# Side-chain replacements in a minibinder for N-methyl-L-tryptophan oxidase

How can a small protein grip a surface where flexible, charged side chains lie beside loops rich in alanine, serine and proline? Polar groups must give up water to meet a partner, and small residues offer little area to bury. This is the problem posed by a site on N-methyl-L-tryptophan oxidase from the Terrabacteria group, the target of a 70-residue minibinder.

Target sequence: MTTTRTNVAVIGTGTMGSAIMWRLSERGIPAVGLEQFTPGHDRGSGHGESRIFRTAYHEDPAYVPMLRAALRGWRELGEQTGEPVLTMTGGLGIGPSTGVIVGGSLEAAKVHALTQEILDPAEFSARFPTQRLREGDTAIWEKDAGVIRPELAITGAVRRACELGASVRPESRVLGIEDGPGDTVLVRLDEEVIRADRVVVAAGAWIPGLLPEAQLPLTVERKILAWFPAADPTQFGPDRFPIFLRDSPEGTWYGFPTMDGKTVKIALHLGGRETDPDELDRVVHDEDTAPLRDLVRHYLPGLSSRPVRAAVCMYTNTPDGHFVIGNPLAYRNVTVVSACSGHGFKFAPVIGEIAADLSCGSTPEFPLELFDVNRFAD

Starting binder sequence: MTYPEFFLTATKEELEEILEYLKENHLELYNDVVKEWDINDEADRKDMSFYLQYYLDEIEEIVDELIKRR

Predicted starting complex, target first:
Amino acid sequence: MTTTRTNVAVIGTGTMGSAIMWRLSERGIPAVGLEQFTPGHDRGSGHGESRIFRTAYHEDPAYVPMLRAALRGWRELGEQTGEPVLTMTGGLGIGPSTGVIVGGSLEAAKVHALTQEILDPAEFSARFPTQRLREGDTAIWEKDAGVIRPELAITGAVRRACELGASVRPESRVLGIEDGPGDTVLVRLDEEVIRADRVVVAAGAWIPGLLPEAQLPLTVERKILAWFPAADPTQFGPDRFPIFLRDSPEGTWYGFPTMDGKTVKIALHLGGRETDPDELDRVVHDEDTAPLRDLVRHYLPGLSSRPVRAAVCMYTNTPDGHFVIGNPLAYRNVTVVSACSGHGFKFAPVIGEIAADLSCGSTPEFPLELFDVNRFAD
Amino acid sequence: MTYPEFFLTATKEELEEILEYLKENHLELYNDVVKEWDINDEADRKDMSFYLQYYLDEIEEIVDELIKRR
């Protein structure tokens, strides 16, 4: 049994863990990242080619200041890595004017003085001929939206962190977390114990098993991504086909400009099956894509309604759909980050800063009441 | 006549010739197409034409030949 000393251990180096490693390294704080999987074995939430960045935030206006910081953070990462992590396309919100997407986005924009453009049907059809508008729907457009490349973001953040002195240990499954001598924390591996001054747990769907005393009510939802071929891919590029979210009778769904010059990715945002992360069915069945095929057929002229690729991913959900970021009362010197519920990726650079502040005993720039790790107790 | 316009105006015989070509030379693609689309439905033919264009490099040449035979 080997004992290793470190200042900070980060458990999980996916979306949030990689950003946390990066932000700690920018501060010169030595961190060891512990990743339980090998490349290609686990498809976590950081896969799928593309993620949405958007600012007028229908989920809650409280997110908007963090999104401004996240936008700067994505640009910083792109500069430091030389990778095209973020491409700005603008973004569309489409649905009933008082619905979740349009109404919520307009409310957030009003609270934070964000520019929103409301498009009448003739104007919409002229600008976005590959999007069919339902009678009665409202379309809004915002300029501060685009596409994040999640694989570039995660690998870039890890690489940059390591250039600045961090280390990442793949295939290092954490078996438990316990109080250590003094104010240290013990992180148990199969043949090794890591004794850290601070631990940050960013292990996605596996957090409840690592921190049972925190009693975090996280659930896992199986989600489907599908890619549909474009008849004329030039009509679906980032300059003509922005990211979008739609609120339709069939559900809430979203899509992206073509990233491969041939296909367009579409997914449902809500309505997935609850599942166990260790028993997730990763095989895509015909019935999985049926709802997406219907949406493409009905709303996206210029795409074939049969996908040429599909993939399974997962959301890790809280009961209220807001993130969990904080220090659980049951543990000493442990910070937990569970920032998903289907909308967390775009925040990684700012959540990395927040987690770095918490692990260093500093006060974060942003209020965290919405994300209180202890909000579900009582 | 353009590639997608062919599929809007194609005779049943022309569409069946394409399907028979797929059955003989691209069986997996054939199975996908017949499962997904009804060649008697105009919207399905258009949708199918985009899918074939993605997978089958020679489909435009096949269509050009069929147009010449009209």

The structures and binding changes described here are computational predictions, not experimental observations.

At the start, the binder's helix 3 and the following loop meet target R306, while helix 4 runs from target R297 across the site's loops to target V308. Each trial makes one or more replacements in the parent, meaning the best binder so far, and is compared with it.

## Trial 1: D41E and D44E

Do D41E and D44E together impair binding to the target?

Result: Yes, predicted binding is impaired, and the parent stays.

Binder D41 sits in a loop with no steady target contact, while D44 in helix 4 forms a salt bridge with target R297. Glutamate keeps the charge but adds a methylene group, and the variant has no reliable modelled pose. The extra length may spoil the salt bridge, although an effect on the loop is also possible.

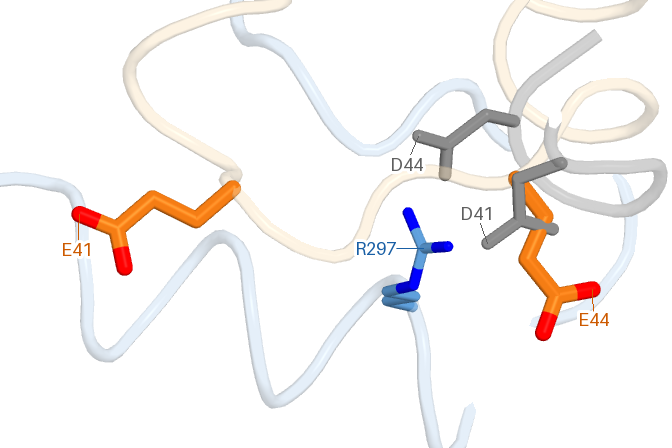
D44E and D41E are overlaid on the parent's pose near target R297, with old side chains gray, new ones orange and target residues blue. In every panel, a dashed line is a polar contact in that particular model; the text goes by what most predictions agree on, which may be fewer bonds.

## Trial 2: A43W

Does A43W make this a weaker binder?

Result: Not weaker, just about equivalent in the prediction. The parent is kept.

Binder A43, in helix 4, makes no lasting contact with the target. Tryptophan reaches far enough to lie against target R297. Aromatic rings can pair favorably with arginine, but this added contact brings no evident benefit.

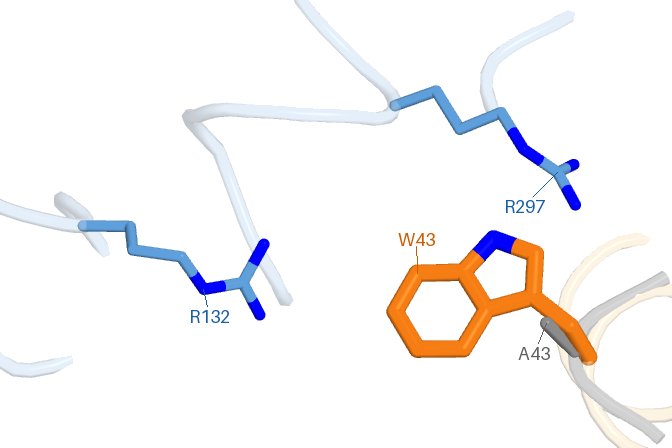
A43W is shown with target R132 and R297.

## Trial 3: E36P, A43R and Y54F

Would E36P, A43R and Y54F make the binder better?

Result: Probably not; computed binding looks worse, and the set is dropped.

In the parent, binder E36 in helix 3 forms salt bridges with target R293 and R306. Binder Y54 in helix 4 rests against target P229, K262, T263 and V308. The variant cannot be placed with confidence, so its contacts are unknown. Proline removes a charge and may distort the helix, arginine adds positive charge near target R297, and phenylalanine lacks tyrosine's hydroxyl. Any of these could contribute.

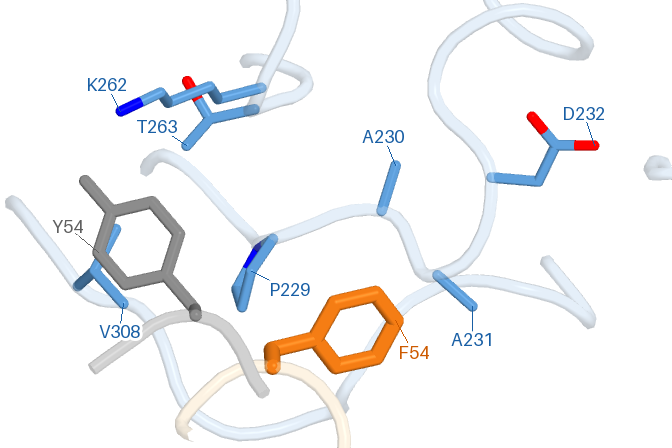
Y54F is overlaid on the parent's pose among target residues including P229, K262, T263 and V308.

## Trial 4: D32E and F50I

Is binding impaired by D32E and F50I?

Result: No, predicted binding improves greatly. This variant becomes the parent.

Binder F50, in helix 4, contacts target A231, G302 and S304. Isoleucine keeps A231 and S304 and trades G302 for target P229, A230 and L303. In helix 3, binder D32 has a salt bridge with target R306, which E32 only grazes in this model. The bridge from binder K35 to target D286 also disappears.

A compact, branched side chain plausibly fits between these loops better than a flat ring, but neither replacement is tested alone.

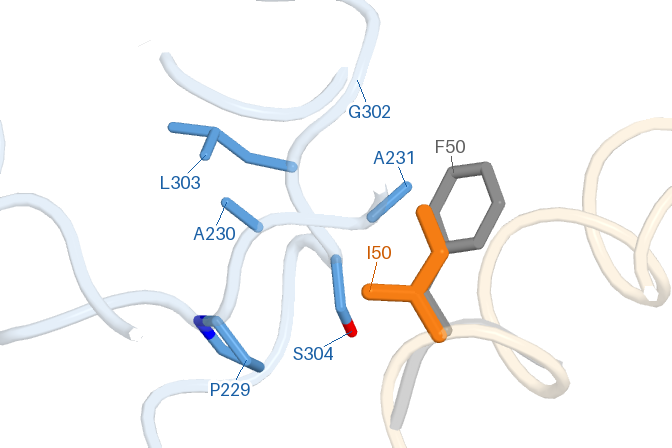
F50I is shown with target P229, A230, A231, G302, L303 and S304.

## Trial 5: Y51L

Might Y51L weaken the binder's hold on the target?

Result: The predicted hold is stronger, in fact, and Y51L is carried forward.

Binder Y51, in helix 4, lies against target R306 and V308, whereas leucine retains only R306. Elsewhere, binder K35 regains its bridge to target D286, and binder Q53 gains a hydrogen bond to the backbone of target A231. Binder E36 stops resting on target R306 and comes near the like charge of target D286. The smaller side chain may let the binder settle differently, though these mixed changes do not clearly explain the gain.

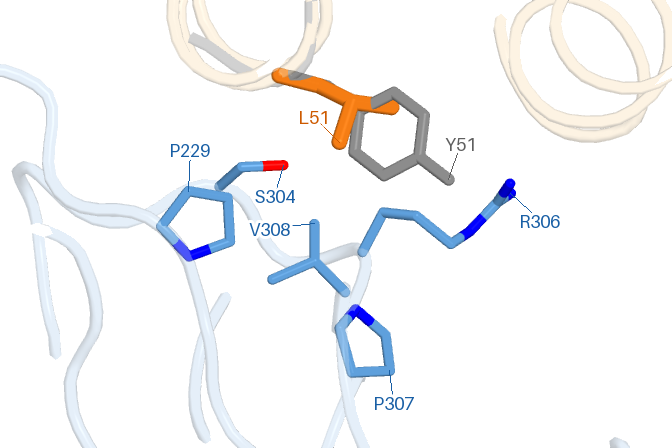
Y51L is shown with target P229, S304, R306, P307 and V308.

## Trial 6: L51Q and Q53L

Would L51Q and Q53L improve the binder?

Result: Probably not; modelled binding looks far worse. The parent is unchanged.

Both positions lie in helix 4. L51Q puts a polar amide where leucine meets target R306, and Q53L removes the amide that bonds to the backbone of target A231. No dependable pose emerges. Lost nonpolar contact, a lost hydrogen bond or both could be responsible.

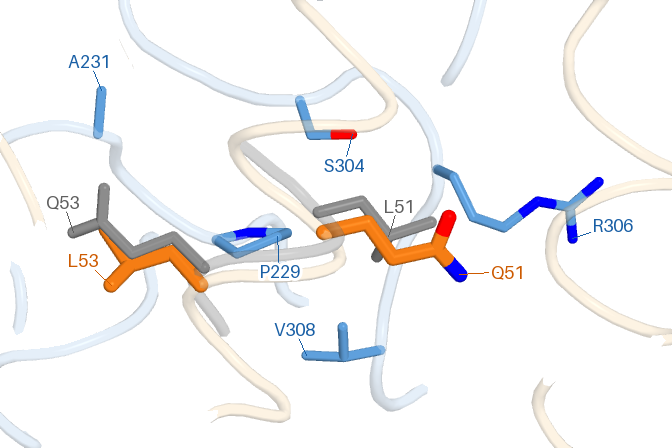
L51Q and Q53L are shown with target P229, A231, S304, R306 and V308.

## Trial 7: I50W and Y55M

Do I50W and Y55M impair binding?

Result: Yes, predicted binding is severely impaired, and neither is kept.

In this parent, binder I50 nestles against target A230, A231, G302, L303 and S304, while binder Y55, further along helix 4, touches target V308. The variant's placement is uncertain. Tryptophan may be too bulky for the space that isoleucine fills, although losing the ring at binder position 55 could also matter.

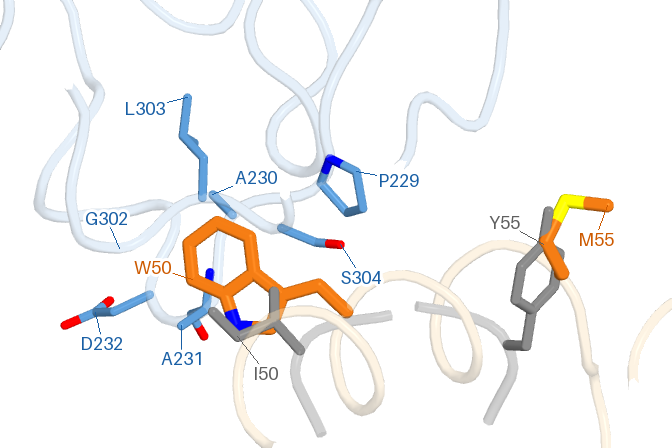
I50W and Y55M are overlaid on the parent's pose, with target residues including A230, A231, G302, L303 and S304.

## Trial 8: L51Y, Q53A and E58M

Do L51Y, Q53A and E58M make a weaker binder?

Result: Not weaker; it is predicted to be stronger. All three helix 4 replacements enter the parent.

Tyrosine at binder position 51 touches target S304 and V308 as well as R306. Binder A53 gives up the backbone hydrogen bond and only brushes target A231. Neither glutamate nor methionine at binder position 58 makes a steady contact.

Helix 1 now joins the interface, with binder P4 against target A231 and D232, and binder L8 against A231. Binder E36 is no longer near target D286, while binder K35 loses its salt bridge and binder Y55 loosens from target V308.

Leucine outperforms tyrosine in trial 5, so the return of tyrosine cannot simply take the credit. The smaller A53 may make room for helix 1, but no variant isolates that effect.

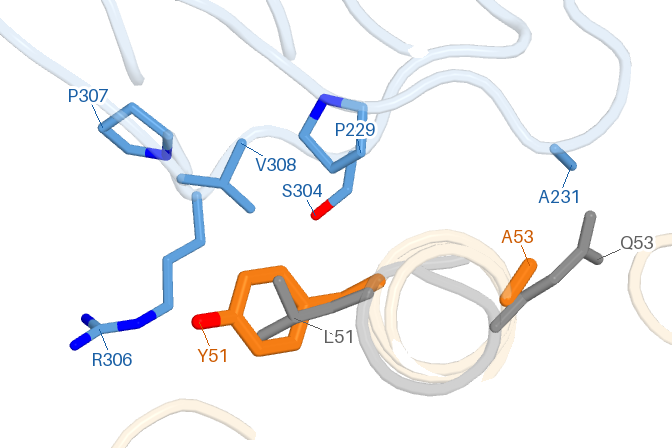
L51Y and Q53A are shown with target P229, A231, S304, R306, P307 and V308.

## Trial 9: E36R and A43L

Would the binder be better with E36R and A43L?

Result: Probably not; predicted binding is worse, so the parent stands.

In this parent, binder E32 and E36 both form salt bridges with target R306. Binder R36 still touches that arginine but sets positive charge beside positive charge, and the E32 bridge is lost too. Binder P4 parts from target A231, and binder Y51 from target S304. Binder L43, like the alanine it replaces, scarcely reaches target R297, making charge repulsion the likelier cause.

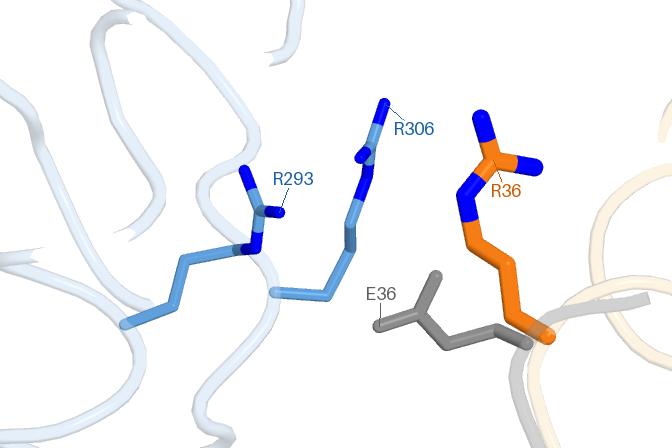
E36R is shown with target R293 and R306.

## Trial 10: Y51Q

Does Y51Q impair binding?

Result: Yes, computed binding is greatly impaired. Tyrosine stays.

Glutamine keeps the contact with target R306 but loses S304 and V308, and binder P4 slips off target A231. Because this replacement comes alone, it shows that binder position 51 matters. Leucine and tyrosine each feature in an improved design, while both glutamine variants fare much worse, suggesting a need for substantial nonpolar surface here.

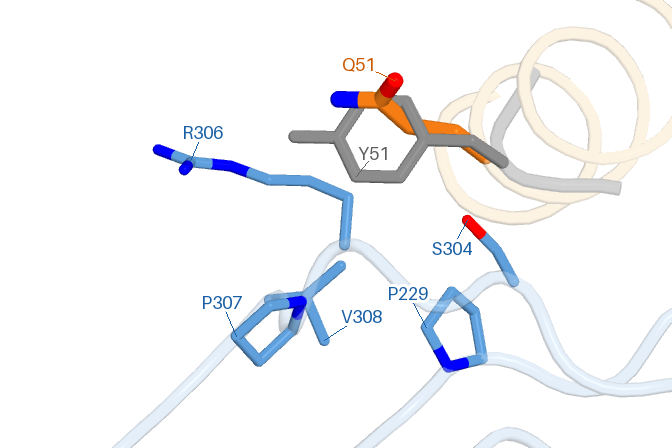
Y51Q is shown with target P229, S304, R306, P307 and V308.

## Trial 11: E36D and I50R

Is the binder weaker with E36D and I50R?

Result: Yes, it is predicted to be far weaker, and both are discarded.

Aspartate keeps the charge of binder E36 but shortens its reach toward target R306. Arginine puts a long, charged side chain where binder I50 fits against target A230, A231 and L303. The variant finds no convincing pose. Burying an unpaired charge is a plausible penalty, though the shorter acid may share the blame.

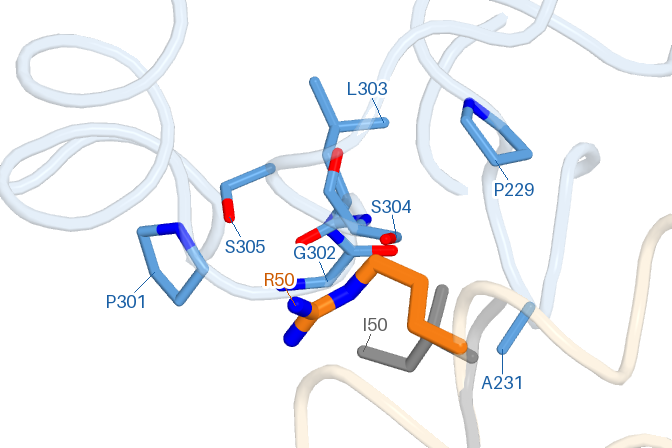
I50R is overlaid on the parent's pose near target residues including P229, A231, G302, L303 and S304.

## Trial 12: P4K, E32D and W37Y

Would P4K, E32D and W37Y make the binder better?

Result: Probably not; the prediction is far worse. None is carried forward.

Binder K4 gains a salt bridge with target D232 but lacks proline's contact with target A231. Binder D32 keeps the bridge to target R306 without lying against it. In the binder's loop, W37 rests on R306, whereas Y37 instead forms a hydrogen bond with target S304.

Binder L8, I50 and Y51 lose contact with target A231, G302 and S304, respectively, although binder Y55 regains target V308. The new polar interactions apparently fail to make up for the lost packing.

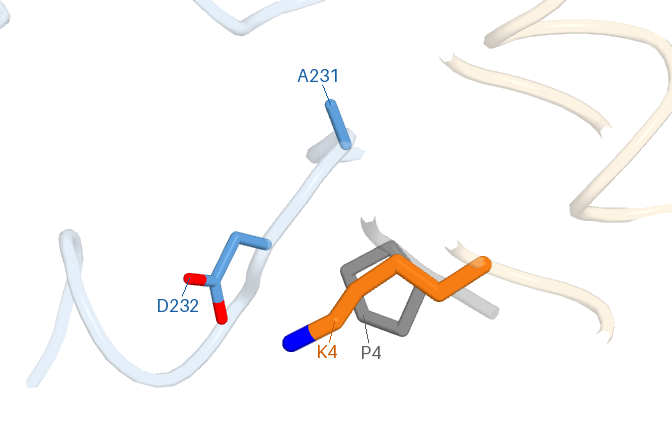
P4K is shown with target A231 and D232.

## Trial 13: A43F, I50V and Y55M

Do A43F, I50V and Y55M impair binding?

Result: Yes, modelled binding is impaired, and the parent is retained.

Binder F43, like alanine, only skims target R297. Binder V50 touches the same residues as isoleucine, and binder M55 loses tyrosine's faint contact with target V308. Binder A53 settles against target A231, while binder Y51 leaves target S304. Valine, one carbon smaller, may fill its space less completely, but the contacts do not single out a cause.

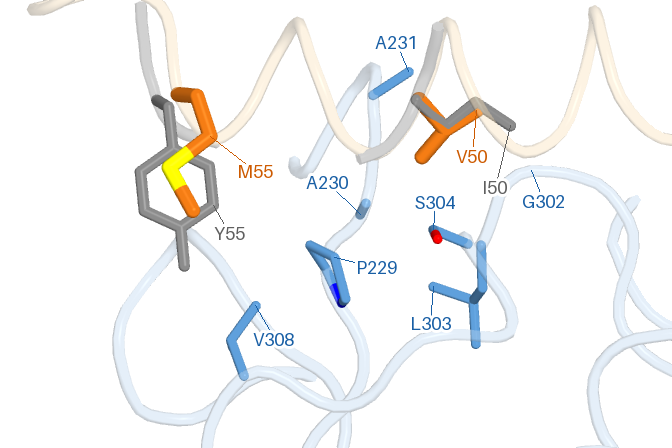
I50V and Y55M are shown with target residues including A230, A231, L303, S304 and V308.

## What the target wants from a binder

The best design overall comes from trial 8 and is predicted to bind far better than the start, with a confidently modelled interface. It carries D32E, F50I, Q53A and E58M.

Final binder sequence: MTYPEFFLTATKEELEEILEYLKENHLELYNEVVKEWDINDEADRKDMSIYLAYYLDMIEEIVDELIKRR

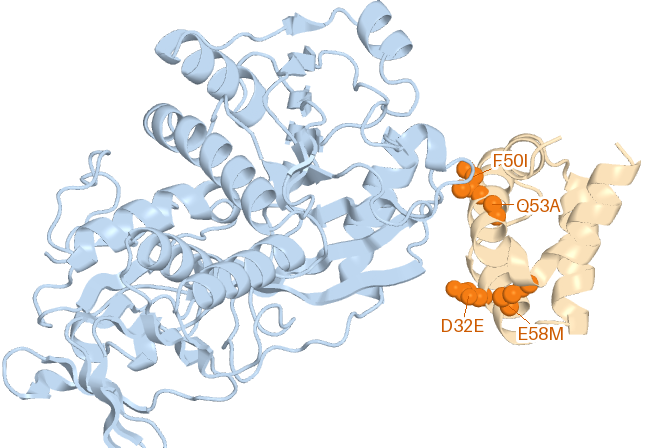
The final complex is shown with the target pale blue, the binder pale orange and side chains that differ from the start as orange spheres.

The predictions favor a closely fitted, largely nonpolar face on binder helix 4. Isoleucine at position 50 sits between the target loops bearing A231 and L303. Position 51 suits tyrosine or leucine, depending on its neighbors, and binder Y54 covers target P229, K262, T263 and V308. With alanine at binder position 53, P4 and L8 of helix 1 extend this face around target A231.

They also favor acids opposite the target's arginines. Binder E32 and E36 pair with target R306, which also meets the ring of binder W37. Binder D44 and D47 pair with target R297, and D47, which is never varied, forms hydrogen bonds with target S304 and S305.

The clearest thing to avoid is glutamine at binder position 51. With less certainty, because the replacements come in groups, the predictions disfavor bulky rings, arginine or valine at position 50, proline, arginine or aspartate at position 36, and trading packing at positions 4 and 37 for polar contacts. Extra bulk at binder position 43 brings no predicted gain.